The target is the DUF5675 domain-containing protein, and the sequence used here may be one domain of it. The binder is a nanobody. Both chains are numbered sequentially from the first residue shown.

Target sequence: MLVKIEDGFYLNSQHIIAVRISKNITDGCFMVGVEYTPHNTQALGIYQKTFANKIEAEIYLQNLHQQISK

Starting nanobody, the first baseline: QVKLEESGGGLVQAGGSLRLSCAASGRSLDNFFSGWFRQTPGKERELVAAISRFYPMTHYADSVKGRFTISRDNAKSTVYLQMNSLKPEDTAVYYCAAVDYDDFTQYWGPGTQVTVSS

In silico complex, binder last:
């Protein structure tokens, strides 16, 4: 049920709306974006992590997928 | 800058339908994570529905699942909330919210009143 987004930051898998890789047009880096709805807040949330290359971003995404699929 | 404005609220009988619109001015909503919240007097604002920036992934509060549908029309820079089978407990001020992917600023509309009479 809990998904580790980064050290010290976990989300309930039920609050994750979407996860996607994208490329930053300005610097060419790759990003993984997590859209979520915090259970205890009255706001929308985006978490974004930047990677130097696509392979590292895909590894991060696959790890999130494995956590959500358990 | 983005300004959000809701419309489509009003008085409706229980069992009826309304469609709320949230129009953005200044920028298109195609780069936003968007949603609808509602608030009744004396209570905290609650999430009603959200729609992903990516692929039409949606999320609904349990209390509205099967009755409400969120959608987006990028050409009109507008997010909609179709509300069917309305109940008196759906009475609230409904707020549009959007989070910009460029700088993560969260924008809110001023709200629109929905009143469902029994």

No result here comes from the laboratory: the structures and the binding outcomes alike are computed.

## Mutant 1: positions 53 and 99

With arginine 53 to methionine and valine 99 to lysine made together, predicted affinity is flat against the baseline, which stays as it was. Both residues lie in the binder's loops, Arg53 in CDR2 and Val99 in CDR3. Arg53 hydrogen-bonds through its backbone to the target's Glu35, and Met53 keeps only a faint contact there. Val99 packs against the target's Leu44 and Ile46. Lys99 still lies along both and adds a side-chain hydrogen bond to the backbone of Leu44. That new bond may offset the cost of placing a charge beside apolar residues.

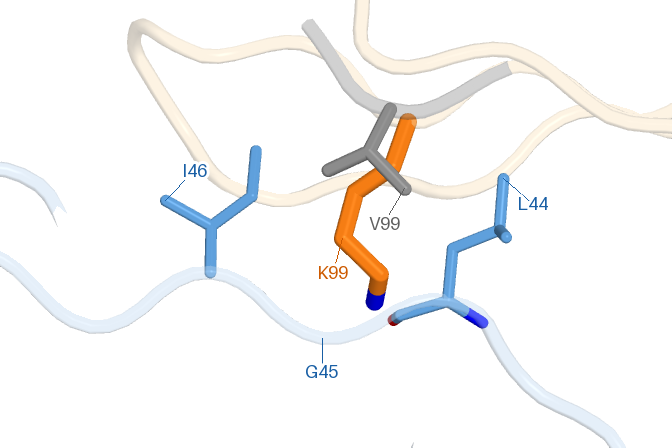
Close-up of valine 99 to lysine with the target's Leu44, Gly45 and Ile46; the old side chain is gray, the new one orange and the target's residues blue. Each close-up shows one of several predicted models, with close polar atoms joined by dashes; some don't hold up in repeat predictions, and the text doesn't count them.

## Mutant 2: positions 52 and 53

With serine 52 to alanine and arginine 53 to methionine in place, binding to the target is predicted to be about the same as for the baseline, which is kept. Ser52, in CDR2, hydrogen-bonds to the target's Glu35. Ala52 cannot, since its side chain has no polar group, and it only grazes Ile17, Ala18 and Glu35. Met53 retains the backbone hydrogen bond to Glu35 and now lies against the target's Arg20, as does the binder's Tyr101. These added contacts may make up for the lost serine bond.

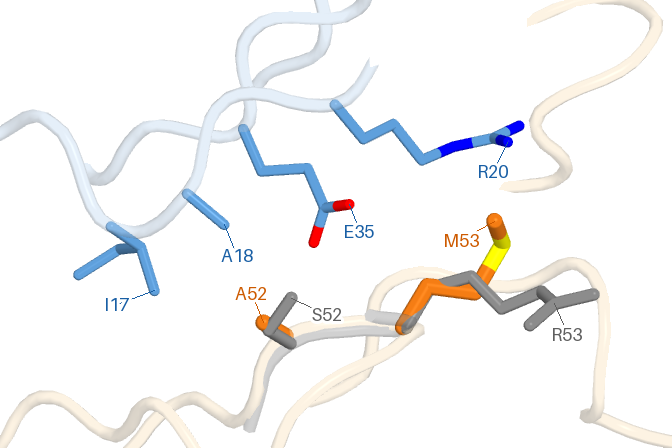
Close-up of serine 52 to alanine and arginine 53 to methionine with the target's Ile17, Ala18, Arg20 and Glu35.

## Mutant 3: positions 33 and 53

The changes are phenylalanine 33 to tyrosine and arginine 53 to glutamate, and their predicted effect on target engagement is a reduction relative to the baseline, which stands. Phe33, in CDR1, sits in a largely apolar patch of the target, touching Ile17, Glu35, Leu44, Gly45 and Ile46. Tyr33 brings a polar hydroxyl to that patch, and Glu53 brings a negative charge to a position that had bonded to the target's Glu35. Either could be unfavorable, but the mutant's modelled pose is too uncertain to show new contacts, and the two changes cannot be separated.

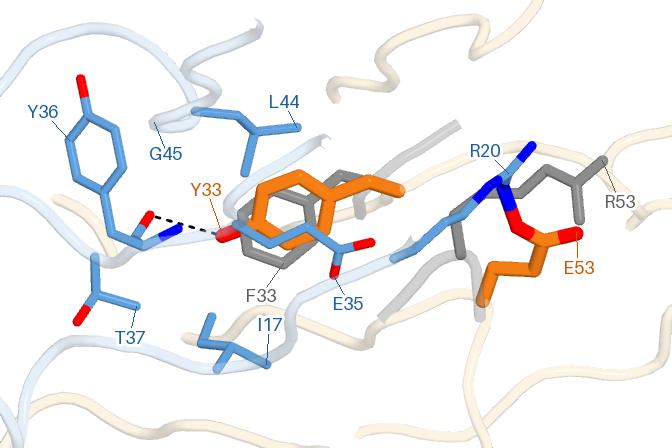
Close-up of phenylalanine 33 to tyrosine and arginine 53 to glutamate with the target's Ile17, Arg20, Glu35, Tyr36, Thr37, Leu44 and Gly45.

## Mutant 4: positions 33 and 59

The pair phenylalanine 33 to leucine and histidine 59 to leucine is predicted to enhance affinity for the target by a large margin, and this mutant becomes the new baseline. Leu33 keeps most of the contacts of Phe33, with the target's Ile17, Glu35, Leu44 and Ile46, and gives up Gly45. In CDR2, His59 packs on Ile17 alone, whereas Leu59 reaches both His15 and Ile17. Elsewhere in the binder, Leu47 gains contact with the target's Thr41 and Ala50 with Ile17, while Arg53 comes close to Arg20, a like charge. An apolar side chain at position 59 plausibly suits Ile17 better than histidine does, though the gain belongs to the pair.

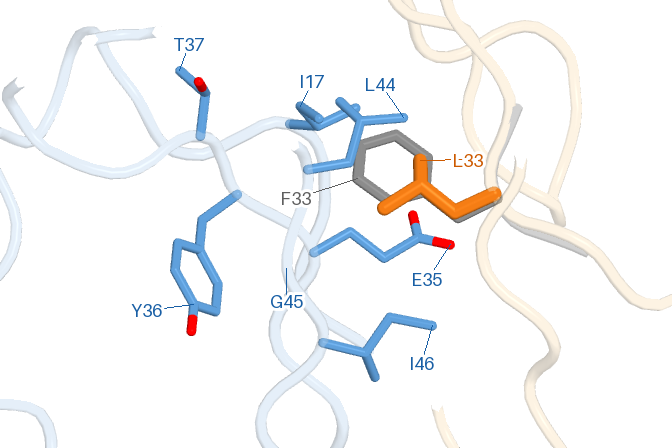
Close-up of phenylalanine 33 to leucine with the target's Ile17, Glu35, Tyr36, Thr37, Leu44, Gly45 and Ile46.

## Mutant 5: positions 56 and 99

Proline 56 to glycine and valine 99 to lysine together send predicted affinity down, and by a large margin, so the baseline is unchanged. Pro56, in CDR2, has no steady contact with the target, and neither does Gly56. Lys99 again touches the target's Leu44 and Ile46, now with Gly45 as well, and bonds to the backbone of Leu44. The binder's Gln106 gains Ala43, while Leu47 loses Thr41. So slight a reshuffling does not account for so large a drop. Glycine is more flexible than proline, which may matter, but nothing here tests it alone.

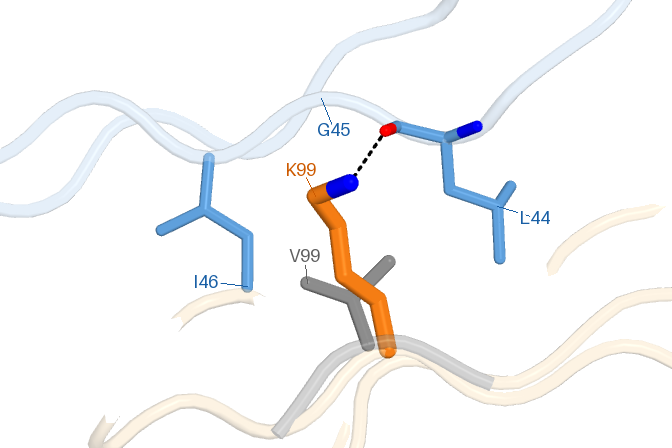
Close-up of valine 99 to lysine with the target's Leu44, Gly45 and Ile46.

## Mutant 6: positions 101 and 104

With tyrosine 101 to tryptophan and phenylalanine 104 to serine in place, the mutant is predicted to bind the target about as well as the baseline, which is retained. Both positions are in CDR3. Tyr101 hydrogen-bonds to the target's Glu35 and packs on Glu35 and Ile46. Trp101 loses that bond but spreads over Gly33, Glu35, Ile46 and Gln48, with a backbone hydrogen bond to Gln48. Phe104 packs on Ile46 and Gln48, while the small Ser104 hardly meets Ile46. The binder's Gln106 also loses its hold on Leu44, and Arg53 moves away from Arg20. The broad surface of tryptophan may compensate for what is lost around it.

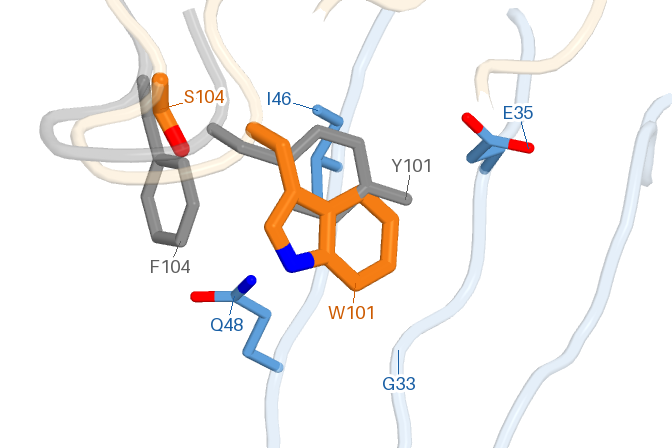
Close-up of tyrosine 101 to tryptophan and phenylalanine 104 to serine with the target's Gly33, Glu35, Ile46 and Gln48.

## Mutant 7: positions 33 and 106

Leucine 33 to phenylalanine, which restores the starting residue, is combined with glutamine 106 to valine, and the predicted effect on target engagement is a large reduction relative to the baseline, which is not replaced. In the baseline, Leu33 packs on the target's Ile17, Glu35, Leu44 and Ile46, and Gln106, in CDR3, bonds through its side chain to the backbone of Leu44. Valine has no polar side-chain group with which to make that bond. How Phe33 and Val106 sit is not reliably modelled, so the share of each change stays open.

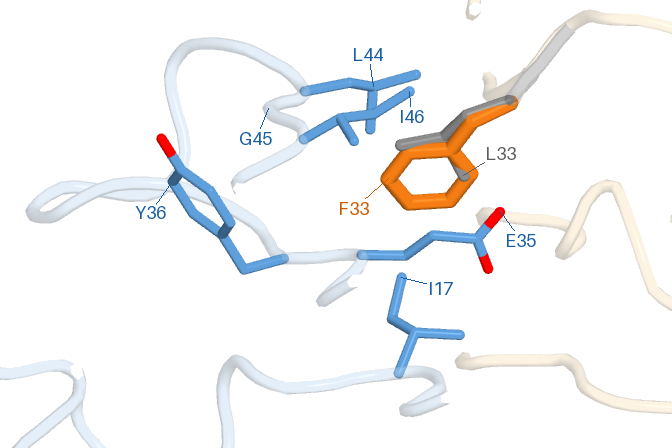
Close-up of leucine 33 to phenylalanine with the target's Ile17, Glu35, Tyr36, Leu44, Gly45 and Ile46.

## Mutant 8: positions 54 and 59

The double change of phenylalanine 54 to tyrosine and leucine 59 to glycine is predicted to reduce affinity for the target greatly, and the baseline holds. In CDR2, Phe54 lies against the target's Arg20 and Leu59 against His15 and Ile17. Glycine has no side chain with which to cover those two residues, a likely part of the loss. The modelled pose is too uncertain to show what Tyr54 does.

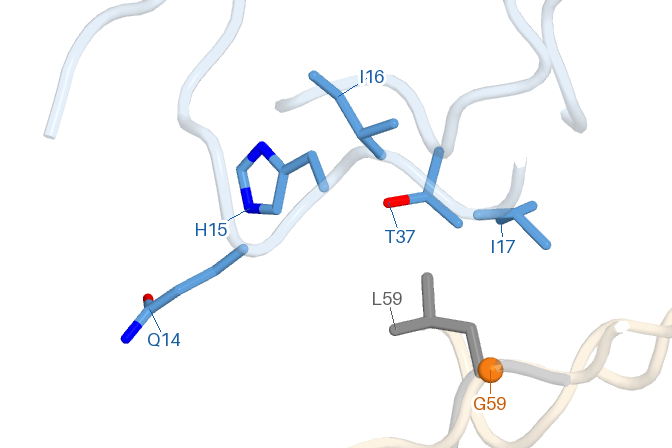
Close-up of leucine 59 to glycine with the target's Gln14, His15, Ile16, Ile17 and Thr37.

## Mutant 9: positions 57 and 102

Methionine 57 to glycine and aspartate 102 to glutamate move predicted affinity up, and the mutant becomes the new baseline. Met57, in CDR2, packs on the target's Ala18, and Gly57 leaves only light contact with Ala18 and Ile17. Position 102, in CDR3, has no steady contact with the target before or after, and both residues are acidic. The binder's Arg53 gives up its backbone hydrogen bond to Glu35 and also leaves the neighborhood of Arg20. Relief from that like charge may help, but the contacts mostly shrink and do not readily explain the gain.

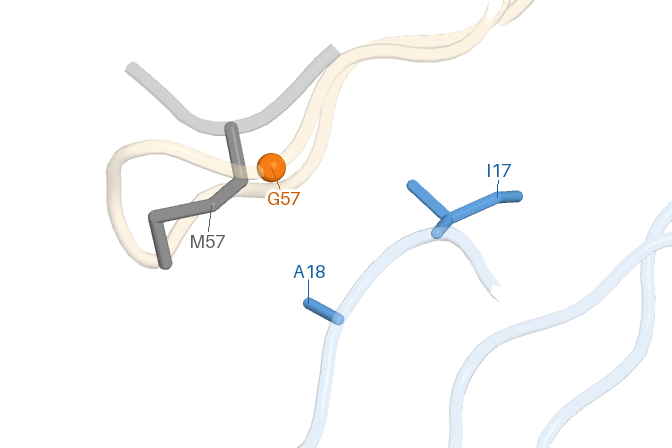
Close-up of methionine 57 to glycine with the target's Ile17 and Ala18.

## Mutant 10: positions 53 and 101

With arginine 53 to methionine and tyrosine 101 to alanine in place, binding to the target is predicted to be far weaker than for the baseline, which remains. Residue 53 now has no steady contact with the target, as either arginine or methionine. Tyr101 bonds to the target's Glu35 and packs on Glu35 and Ile46, while Ala101 only skims Arg20, Ile46 and Gln48. The binder's Gln106 stops packing on Leu44 and Trp108 on Ala43. New contacts to Arg20, a hydrogen bond from Asn31 and packing by Tyr55, do not rescue the mutant. Losing tyrosine's ring and hydroxyl is a plausible cause.

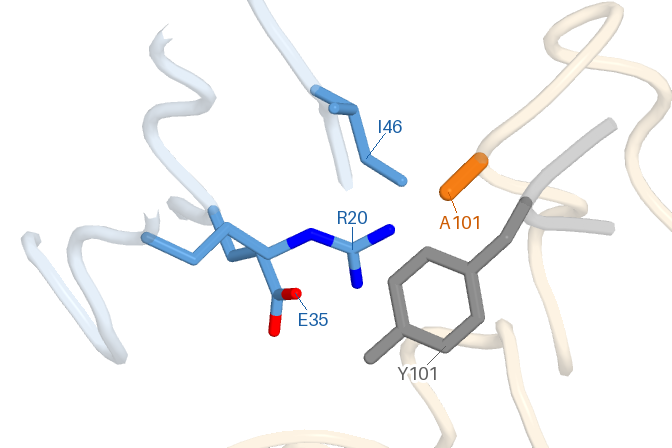
Close-up of tyrosine 101 to alanine with the target's Arg20, Glu35 and Ile46.

## Mutant 11: positions 53 and 99 again

Arginine 53 to methionine and valine 99 to lysine return as a pair on the present baseline, and the predicted effect on target engagement is a large reduction relative to it, so it carries on. Residue 53 again has no steady contact. Lys99 touches the target's Leu44 and Ile46 and bonds to the backbone of Leu44, just as in the first mutant. Around it, the binder's Arg45 loses its bond to the backbone of Gln42, Phe104 loses Gln48 and Trp108 loses Ala43. Asn31 and Tyr101 gain Arg20, and Leu59 gains Thr37. The same pair was neutral on the starting design, so its effect appears to depend on the surrounding interface.

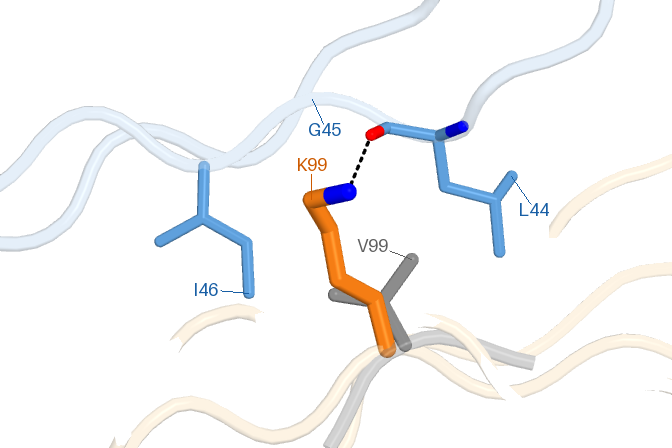
Close-up of valine 99 to lysine, on the later baseline, with the target's Leu44, Gly45 and Ile46.

## Mutant 12: positions 34 and 101

The combination of serine 34 to valine and tyrosine 101 to alanine is predicted to reduce affinity for the target, and the baseline is kept. Ser34, in CDR1, makes slight contact with the target's Leu44, and Val34 does the same. The visible difference is at position 101, where alanine leaves only a trace of contact with Ile46 and none of tyrosine's bond to Glu35. The small, apolar side chain probably gives up too much there.

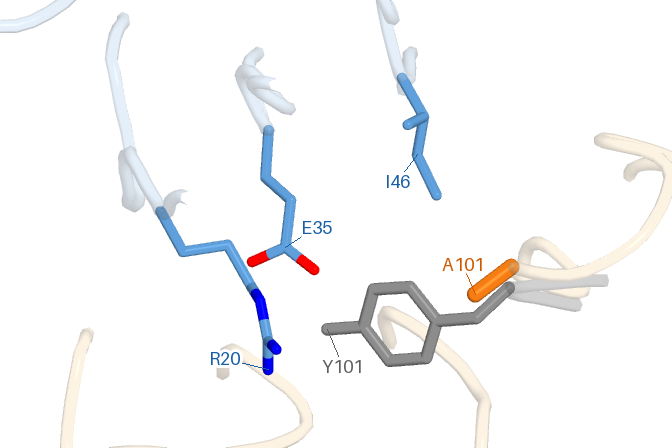
Close-up of tyrosine 101 to alanine, paired with serine 34 to valine, with the target's Arg20, Glu35 and Ile46.

## Mutant 13: positions 52 and 101

Serine 52 to alanine and tyrosine 101 to alanine lower the predicted affinity, and the baseline stays in place. Both original side chains hydrogen-bond to the target's Glu35, and neither alanine can. Ala52 brushes Ile17, Ala18 and Glu35, and Ala101 brushes Ile46. The binder's Arg53 returns to Glu35, with packing and a backbone hydrogen bond, but it also nears Arg20 again, and Phe104 loses Gln48. The loss of two polar partners for Glu35 likely outweighs what Arg53 restores.

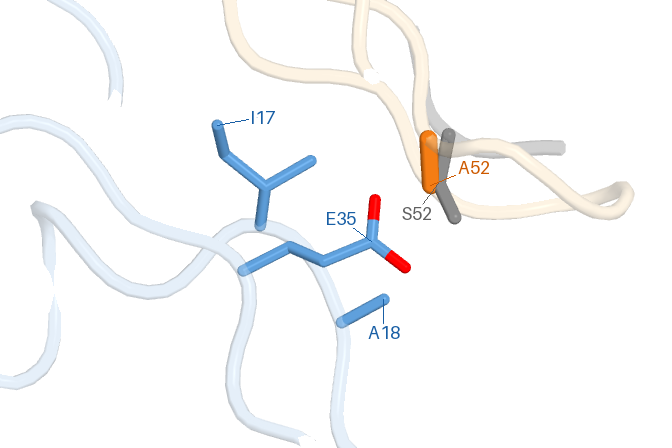
Close-up of serine 52 to alanine with the target's Ile17, Ala18 and Glu35.

## Mutant 14: positions 52 and 99

With serine 52 to alanine and valine 99 to lysine in place, predicted binding to the target is far weaker than for the baseline, which is not displaced. The baseline residues contribute a hydrogen bond from Ser52 to the target's Glu35 and packing of Val99 on Leu44 and Ile46. Alanine cannot replace the bond, and lysine sets a charge beside apolar residues. No trustworthy arrangement of the mutant emerges, so its contacts cannot say which change matters more.

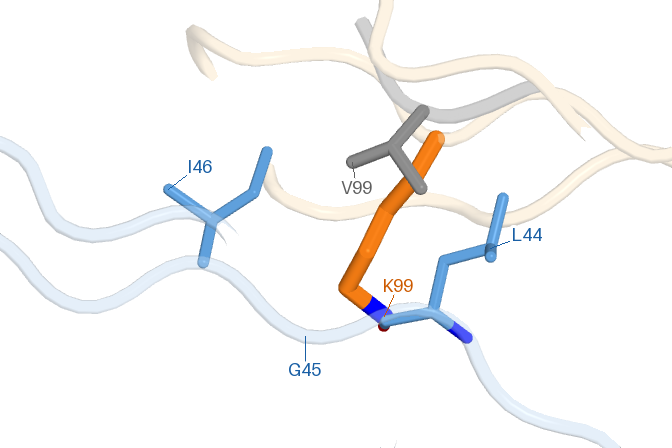
Close-up of valine 99 to lysine, paired with serine 52 to alanine, with the target's Leu44, Gly45 and Ile46.

## Mutant 15: positions 59 and 99

Leucine 59 to histidine, a return to the starting residue, is joined by valine 99 to leucine, and the predicted effect on target engagement is a large reduction relative to the baseline, which persists. Leu59 packs on the target's His15 and Ile17, and Val99 on Leu44 and Ile46. Histidine is more polar than leucine and may suit Ile17 less well. Leu99 stays apolar but is larger than valine. The model does not settle where either new side chain goes, so the loss cannot be divided between them.

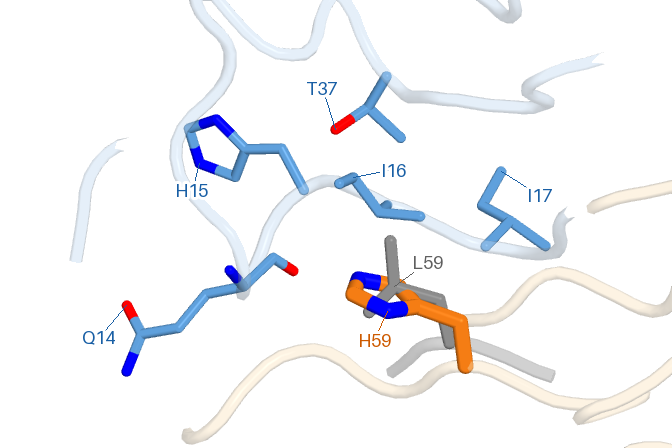
Close-up of leucine 59 to histidine with the target's Gln14, His15, Ile16, Ile17 and Thr37.

## Mutant 16: positions 54 and 100

The changes phenylalanine 54 to aspartate and aspartate 100 to serine are together predicted to be neutral for affinity, and the baseline is again retained. Phe54 packs on the target's Arg20. Asp54 forms a salt bridge with Arg20 instead, but lies close to Glu35, a like charge. In CDR3, Asp100 and Ser100 alike make only marginal contact with Ile46. The binder's Tyr101 gains packing on Arg20, while Arg53 comes back near it. Attraction to Arg20 and repulsion from Glu35 may roughly cancel.

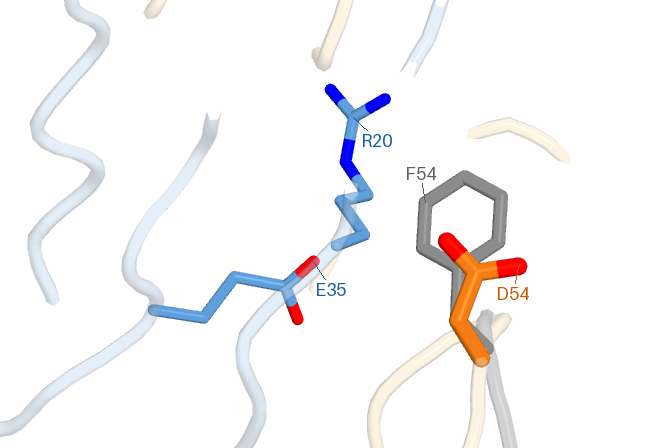
Close-up of phenylalanine 54 to aspartate with the target's Arg20 and Glu35.

## The final design

The best design is the baseline set by mutant 9. It differs from the start by Leu33, Gly57, Leu59 and Glu102, and is predicted to bind far more strongly, through an interface modelled with moderate confidence.

Final nanobody: QVKLEESGGGLVQAGGSLRLSCAASGRSLDNFLSGWFRQTPGKERELVAAISRFYPGTLYADSVKGRFTISRDNAKSTVYLQMNSLKPEDTAVYYCAAVDYEDFTQYWGPGTQVTVSS

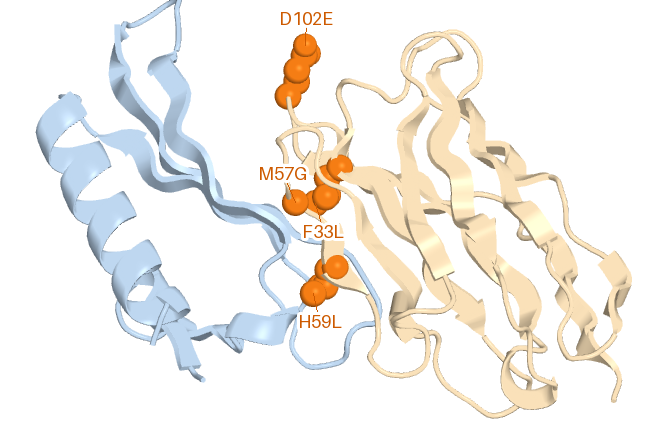
The whole final complex, with the target in pale blue, the binder in pale orange and the side chains that differ from the start as orange spheres.

## What this target wants from a binder

Every mutant carries two changes, so these lessons describe what the predictions favor, not proven effects of single residues.

The target offers an apolar patch around Ile17, Leu44 and Ile46, with Glu35 as a polar anchor beside it. At binder positions 33 and 59 the predictions favor leucine. The pair arrives with a large gain, and every later mutant that alters either position loses, though always with a second change. At position 99, valine is the safest choice. Lysine is tolerated once, on the starting design, and otherwise appears only in mutants that fall far behind; leucine appears in one losing pair.

For Glu35, the predictions favor a side chain that can hydrogen-bond. Tyrosine at position 101 is the best supported, since alanine there loses with three different partners. Tryptophan holds level in its one trial, so a large aromatic may also serve. Serine 52 is less certain: alanine is neutral in one pair and loses in two. Gln106, which bonds to the backbone of Leu44, is worth keeping, although its only replacement came with a change at position 33.

Near Arg20, position 54 seems to accept either an aromatic or an acidic side chain, as phenylalanine and aspartate come out level. Position 53 offers little to build on: methionine there is neutral or losing depending on its partner, and glutamate occurs only in a losing pair. Gly57 and Glu102 are worth carrying together, for reasons the contacts leave unclear.

What the predictions advise against is shrinking the side chain at 101, placing glycine at 59, and assuming that a change tolerated on one baseline will be tolerated on the next.